The target is a gammaproteobacterial protein containing the C-terminal domain of translation elongation factor EFTu/EF1A. Its binding site is a surface of β-strands bordered by loops.

Target sequence: MTKYEEFTDYHLSAKVFVIETEFGGRKGPIFDDYRGQFLWHIDGETCTDWDARYVFEGGQVAPGESAMCKIVVSNNLIKYSGGNFPEGAQFGIREGSRVVAVGVIESSKVPNA

The starting design is a 63-residue minibinder with two helices: MDELEEMKELVENFLKQYSKLMKMLKSGKFSEEKKEKLEEVAEIMGPFLNQLELYVVRKRKKQ

Binder helix 1 runs past target Arg94, Ser97 and Val99 toward the loop bearing Phe23, while helix 2 crosses target Phe17, Val102, Gln90 and Leu39. None of these binders has been made or assayed; structures and outcomes alike are computed. Each candidate is built from, and compared with, the best design so far, called the incumbent.

## Candidate 1

The predicted bottom line on Leu38Ala with Ile44Phe is far poorer binding. In the incumbent, Leu38 rests against target Phe23, and Ile44 sits among target Phe17, Gln90, Val102 and Val104. The variant cannot be placed reliably. Phenylalanine may crowd the strands, and alanine may be too short to reach the loop.

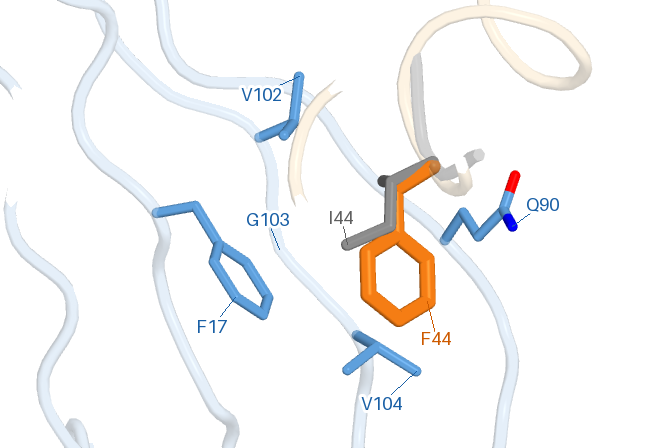
Ile44Phe, with the old side chain gray, the new one orange, and target residues including Phe17, Gln90 and Val102 blue. Each close-up shows one of several predicted models, with close polar atoms joined by dashes; the text follows the consensus of the predictions, so the two can differ.

## Candidate 2

With Lys20Phe and Ile44Val, the binder likely ranks above the incumbent. Phe20 keeps the lysine's contact with target Phe23 but gives up those with Glu22. Val44 retains the isoleucine's partners and adds target Gly103, suggesting that a smaller branched side chain seats closer to the strands. Neither substitution is isolated, and both are carried forward.

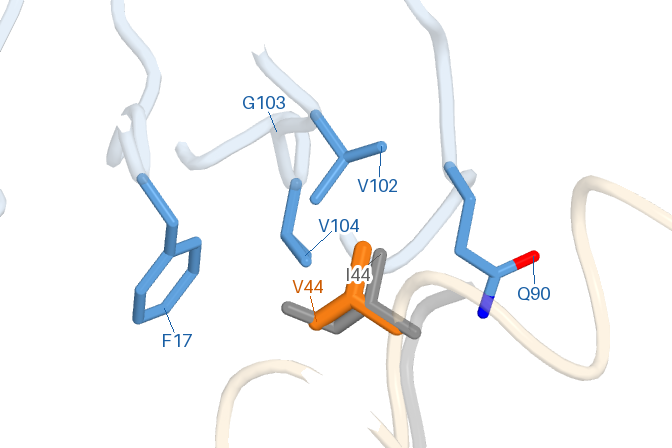
Ile44Val among target Phe17, Gln90, Val102, Gly103 and Val104.

## Candidate 3

According to the prediction, the Leu10Asn and Lys37Arg variant binds far worse than the incumbent. On helix 1, Leu10 covers target Leu39, Arg94, Ser97, Arg98 and Val99, whereas Asn10 engages only Arg94, with a hydrogen bond. Arg37 loses the lysine's salt bridge to target Glu65. Uncompensated loss of nonpolar packing at position 10 is a plausible cause.

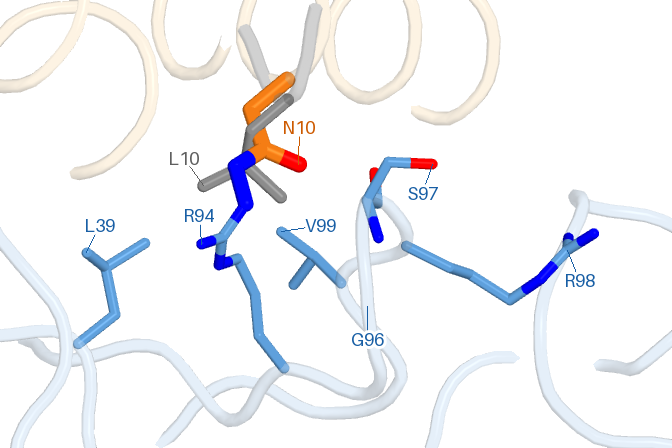
Leu10Asn beside target Leu39, Arg94, Ser97 and Val99.

## Candidate 4

For Leu10Asn, Gly28Gln and Lys37Arg together, the computed result is much poorer binding. The leucine's packing and the lysine's salt bridge are again at stake, while Gly28, in the binder's loop, has no lasting target contact. No dependable arrangement emerges, so the glutamine's role is unclear.

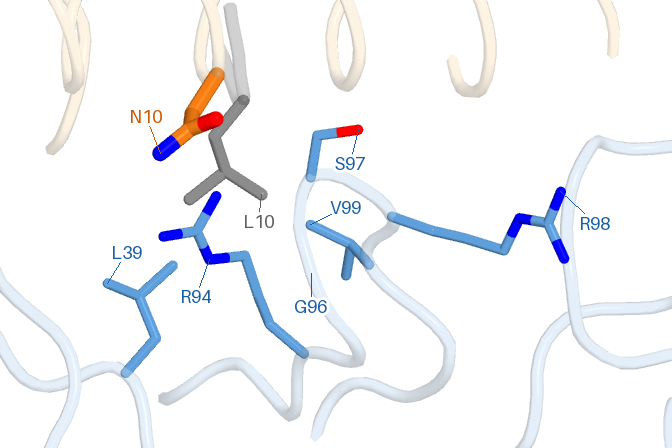
Leu10Asn with target Leu39, Arg94 and Gly96 through Val99.

## Candidate 5

With Glu36Lys and Lys37Arg, the binder is expected to rank alongside the incumbent, which is retained. Position 36 on helix 2 makes no steady contact with either charge. Arg37 only grazes target Gly64 in place of the salt bridge to Glu65, suggesting that this bridge is dispensable.

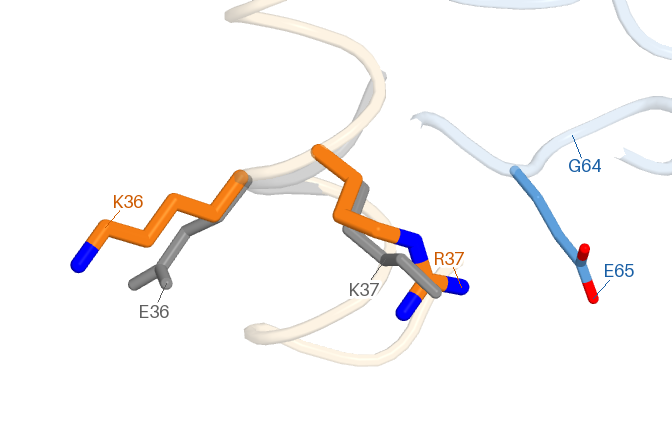
Lys37Arg and Glu36Lys, shown with target Gly64 and Glu65.

## Candidate 6

The variant carrying Phe14Leu, Phe20Lys and Gln51Ala is predicted to bind worse than the incumbent. Phe14 spans target Val99 and Val102, but the smaller leucine reaches only Val99. Lys20 still meets target Phe23, and Ala51 trades a hydrogen bond to target Gln90 for contact with His41. Binder Met45 also leaves Val102, so poorer coverage of that valine may contribute.

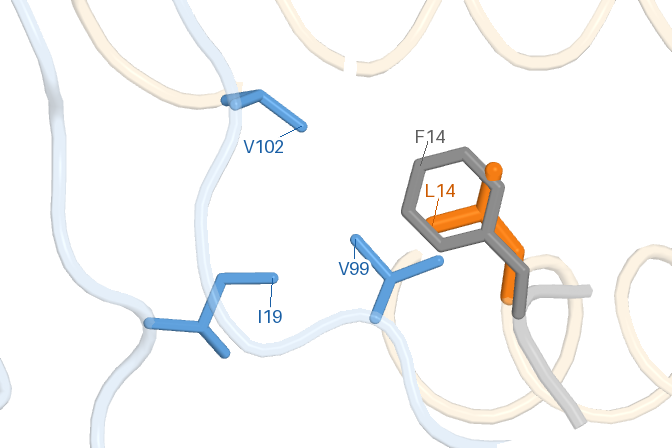
Phe14Leu near target Ile19, Val99 and Val102.

## Candidate 7

The modelled verdict on Asn13Tyr, Phe48Gln and Tyr55Leu is far weaker binding. In the incumbent, Asn13 hydrogen-bonds to target Ser97, Phe48 lies over target Leu39, Gln90, Phe91 and Gly92, and Tyr55 touches target Gly44. The variant's position is uncertain. Polar glutamine probably suits the Phe48 patch poorly, although any of the substitutions could be responsible.

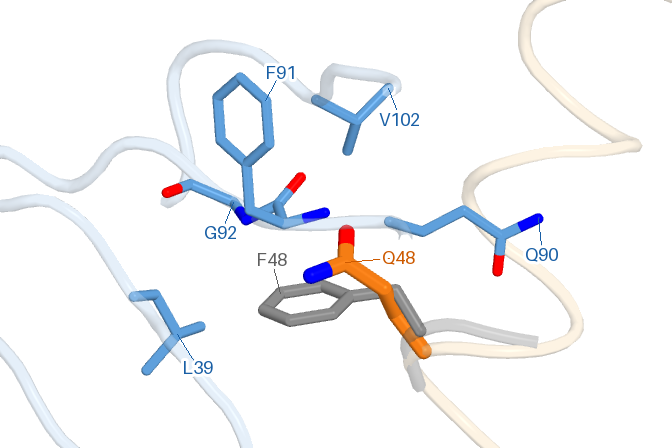
Phe48Gln with target Leu39, Gln90, Phe91 and Gly92.

## Candidate 8

With Lys37Arg and Pro47Lys, the binder likely ranks level with the incumbent, and neither is adopted. Arg37 again forgoes the bridge to target Glu65. Lys47 leans on target Gln90, which proline only brushed, while binder Val44 loses Gln90 and Gly103. These shifts along helix 2 may offset one another.

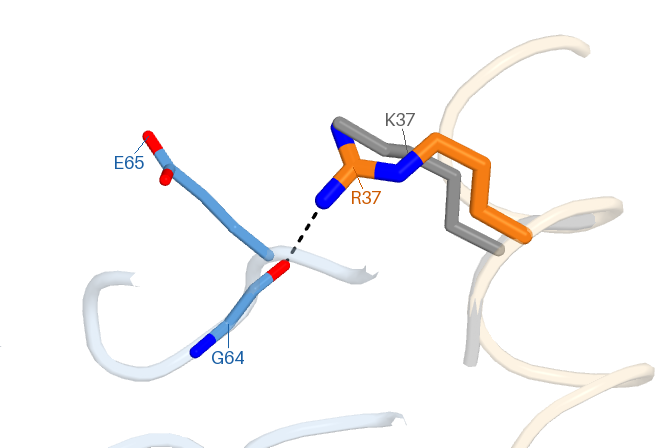
Lys37Arg near target Gly64 and Glu65.

## Candidate 9

According to the prediction, the Leu10Asn and Met24His variant binds much worse than the incumbent. His24 preserves the methionine's contact with target Phe23. Asn10 replaces the leucine's broad packing with a hydrogen bond to target Arg94, and binder Glu9 and Asn13 lose contacts with target Ser97. The damage therefore appears to centre on position 10.

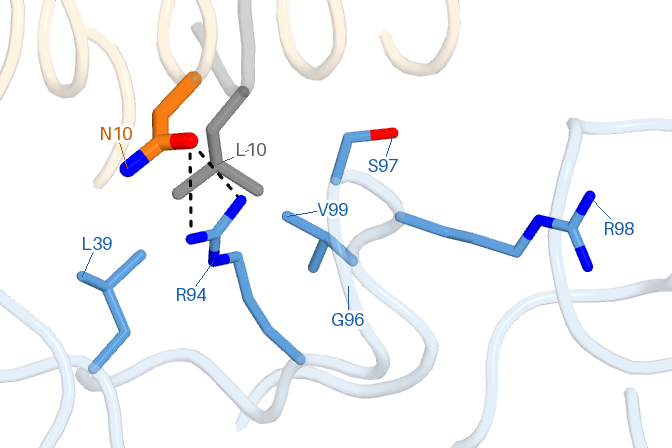
Leu10Asn among target Leu39, Arg94, Ser97, Arg98 and Val99.

## Candidate 10

The bottom line on Glu40Met with Phe48Leu is essentially unchanged predicted binding, so the incumbent stays. Met40 still touches target Phe17 but cannot form the glutamate's salt bridge with Lys15. Leu48 holds target Gln90 and Phe91 while releasing Leu39 and Gly92. A smaller nonpolar side chain thus seems tolerable there, at least in this pairing.

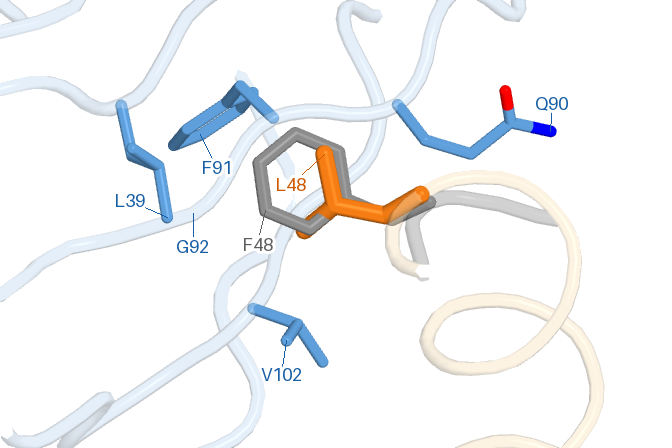
Phe48Leu with target Leu39, Gln90, Phe91 and Gly92.

## Candidate 11

With Leu21Lys and Leu38Met, the binder likely ranks far below the incumbent. The leucines, on separate helices, both press against target Phe23. No trustworthy complex results, but a charge in this nonpolar cluster could disturb both the grip on the ring and the pairing of the helices.

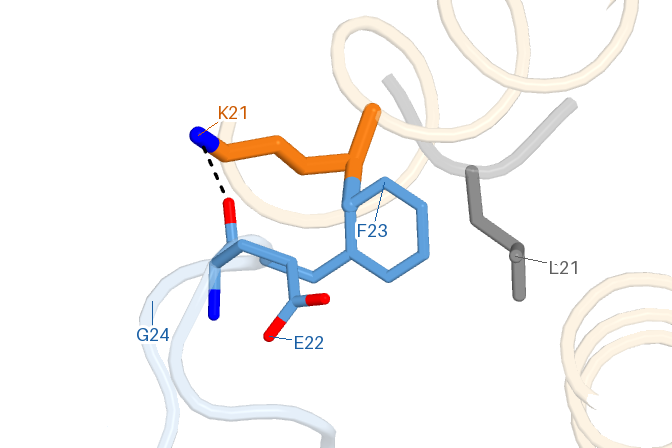
Leu21Lys beside target Glu22, Phe23 and Gly24.

## Candidate 12

The Gln17Arg, Val41Trp and Lys59Tyr variant is computed to bind far worse than the incumbent. Gln17 hydrogen-bonds to the backbone of target Phe23, Gly24 and Val99, Val41 contacts target Phe17, and Lys59 has no steady partner. The variant finds no well-defined placement, perhaps because arginine and tryptophan are too bulky for these sites.

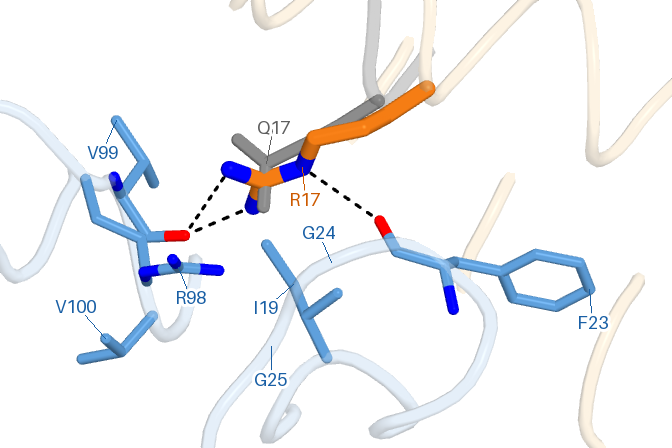
Gln17Arg with target Ile19, Phe23, Gly24 and Val99.

## Candidate 13

For Gln17Val with Lys34Glu, the predicted result is far poorer binding. Valine's side chain cannot make the glutamine's hydrogen bonds, and Glu34 puts a like charge where lysine paired with target Glu20. Either could matter, but the modelled complex is too uncertain to show new contacts.

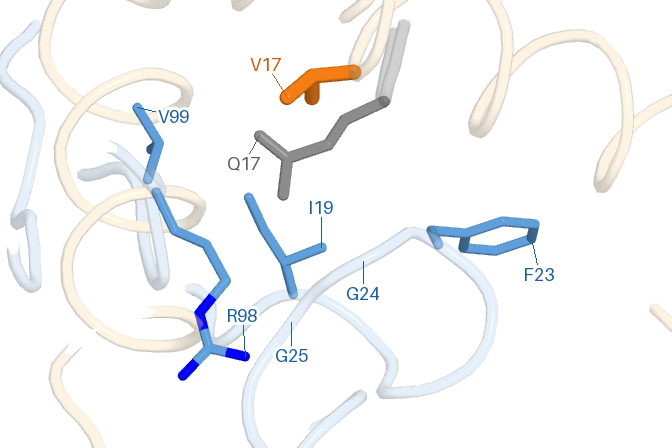
Gln17Val, laid onto the earlier design's pose, with target Ile19, Phe23, Gly24 and Val99.

## Candidate 14

With Glu6Asp and Leu10Asn, the binder is expected to rank above the incumbent. Asn10 only skims the patch that leucine covered, but Asp6 forms a salt bridge with target Arg94, whereas the incumbent's Glu6 has no steady contact. Binder Glu3 also settles onto target Thr46, Cys47 and Thr48, as binder Glu9 and Asn13 release target Ser97.

Because Leu10Asn fares badly with its other partners, Asp6 probably compensates by anchoring the start of helix 1 differently. Both substitutions are carried forward.

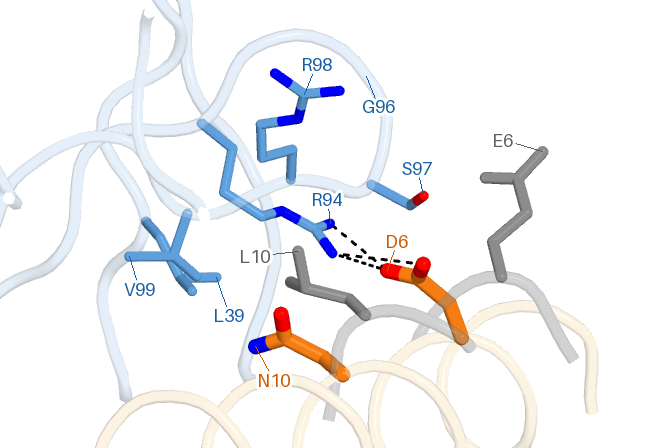
Leu10Asn and Glu6Asp with target Leu39, Arg94, Ser97 and Val99.

## Candidate 15

According to the prediction, the Gln17Ser and Gln51Ala variant binds worse than the new incumbent. Ser17 keeps the hydrogen bond to the backbone of target Phe23 but seems too short to reach Gly24 and Val99. Ala51 touches target His41 without the glutamine's hydrogen bonding, and binder Glu3 loses its new packing.

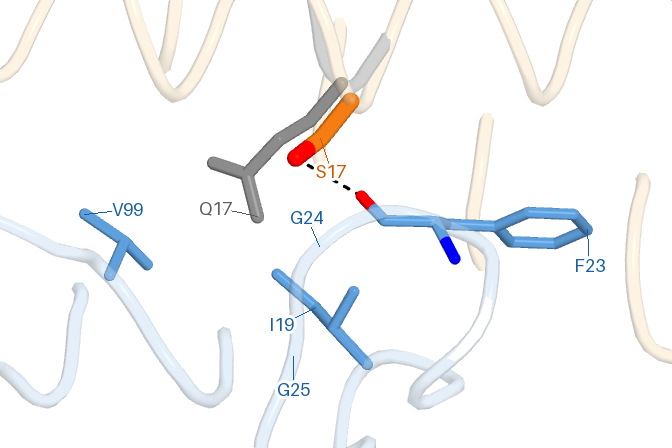
Gln17Ser near target Phe23, Gly24 and Val99.

## Candidate 16

The computed verdict on Gln17Ile with Arg58His is much weaker binding. Ile17 fits against target Ile19, Phe23 and Val99 but lacks the glutamine's hydrogen bonds. His58 loses the salt bridge to target Asp43 and scarcely reaches Gly44, while binder Glu3 again disengages. Added nonpolar contact apparently cannot make up for these losses.

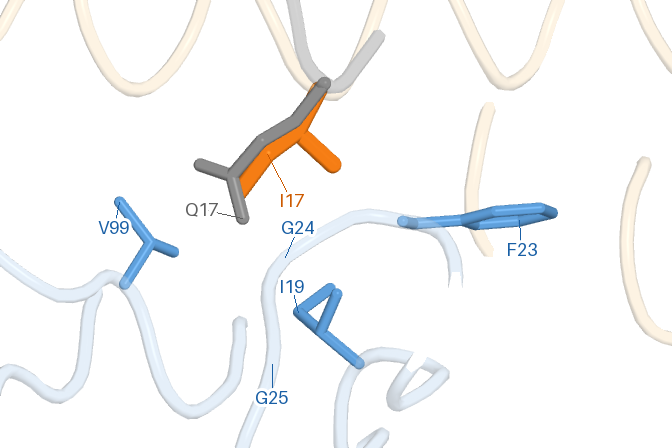
Gln17Ile among target Ile19, Phe23, Gly24 and Val99.

## Candidate 17

With Met7Lys, Phe20Lys and Gln51Ile, the binder likely ranks far below the incumbent. Met7 lies against target Leu39 and Cys47, whereas Lys7 hydrogen-bonds to target Thr46, and binder Glu3 loses its packing nearby. Lys20 keeps target Phe23 and adds Glu22, while Ile51 contacts target His41 without hydrogen bonding. Placing a charge at the nonpolar Met7 site is a plausible cause, though it is not isolated.

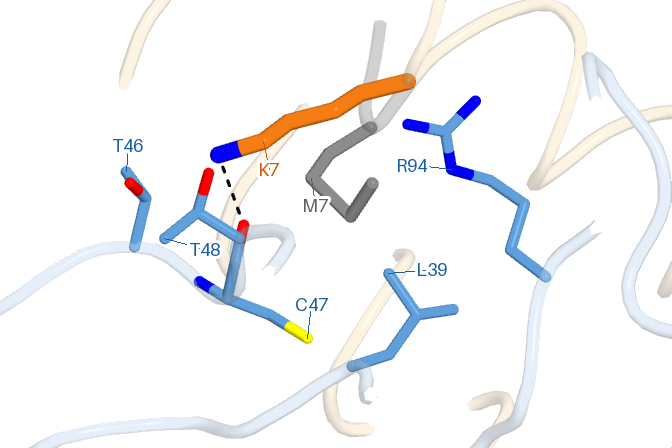
Met7Lys with target Leu39, Thr46, Cys47, Thr48 and Arg94.

## Candidate 18

The Phe20Lys, Lys37Arg and Val41Gln variant is predicted to bind better than the incumbent. Gln41 keeps the valine's contact with target Phe17 and adds a hydrogen bond to Glu20. Arg37, replacing a lysine that by now has no steady partner, hydrogen-bonds to the backbone of target Gly64 and rests on Glu65. Lys20 stays on target Phe23.

These polar gains on helix 2 may outweigh the loss of the binder's Lys34 bridge to target Glu20 and of its Gln17 and Leu38 contacts with Phe23. All three substitutions are kept, and none can be credited alone.

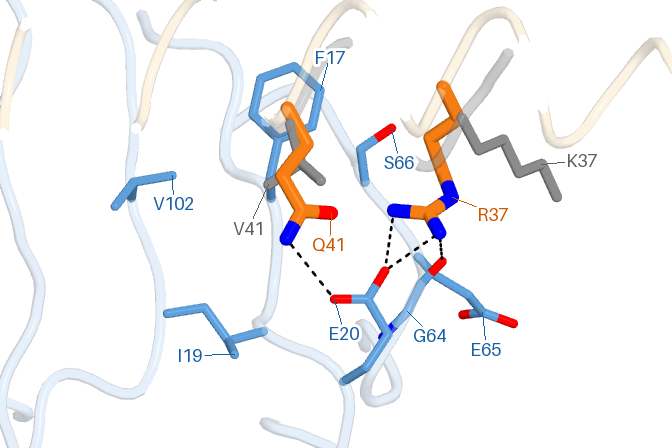
Val41Gln and Lys37Arg with target Phe17, Glu20, Gly64 and Glu65.

## The resulting design

Candidate 18 is the best design overall: MDELEDMKENVENFLKQYSKLMKMLKSGKFSEEKKERLEEQAEVMGPFLNQLELYVVRKRKKQ

It differs from the start by Glu6Asp, Leu10Asn, Lys37Arg, Val41Gln and Ile44Val, with position 20 back at lysine. It is predicted to bind far better than the starting design, and its interface is modelled with confidence.

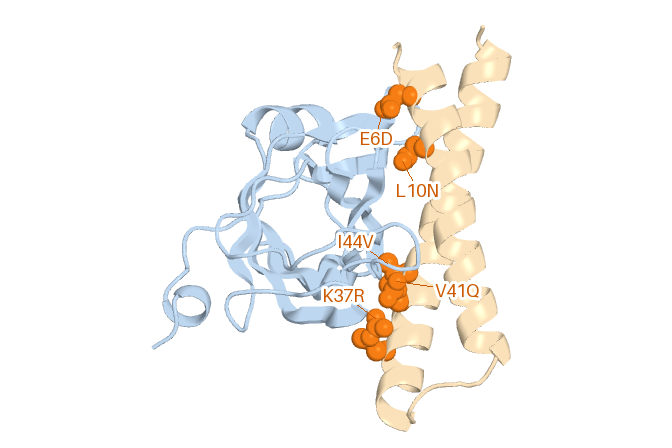
The whole final complex, with the target pale blue, the binder pale orange, and side chains that differ from the start as orange spheres.

## What the target wants

The predictions favor nonpolar coverage of the strands. Binder Met7 lies on target Leu39 and Cys47, Phe14 on target Val99 and Val102, and a compact Val44 between target Phe17 and Val102. Binder position 48 appears to accept phenylalanine or leucine, while Leu21 and Met24 gather around target Phe23.

Among polar positions, the predictions most consistently favor glutamine at binder position 17, whose length and amide suit the backbone of target Gly24 and Val99. Every candidate replacing it ranks lower, though each carries other substitutions. The same holds for Gln51. Favored partners elsewhere are Asp6 for target Arg94, Glu3 along target Thr46 to Thr48, Arg58 for target Asp43, and Gln41 with Arg37 near target Glu20 and Gly64. Binder positions 20, 36, 40 and 47 seem more permissive.

Since substitutions are only compared in combination, the cautions are inferences. The predictions disfavor lysine at binder positions 7 and 21, large aromatics at 41 and 44, glutamine at 48, and asparagine in place of Leu10 unless Asp6 accompanies it.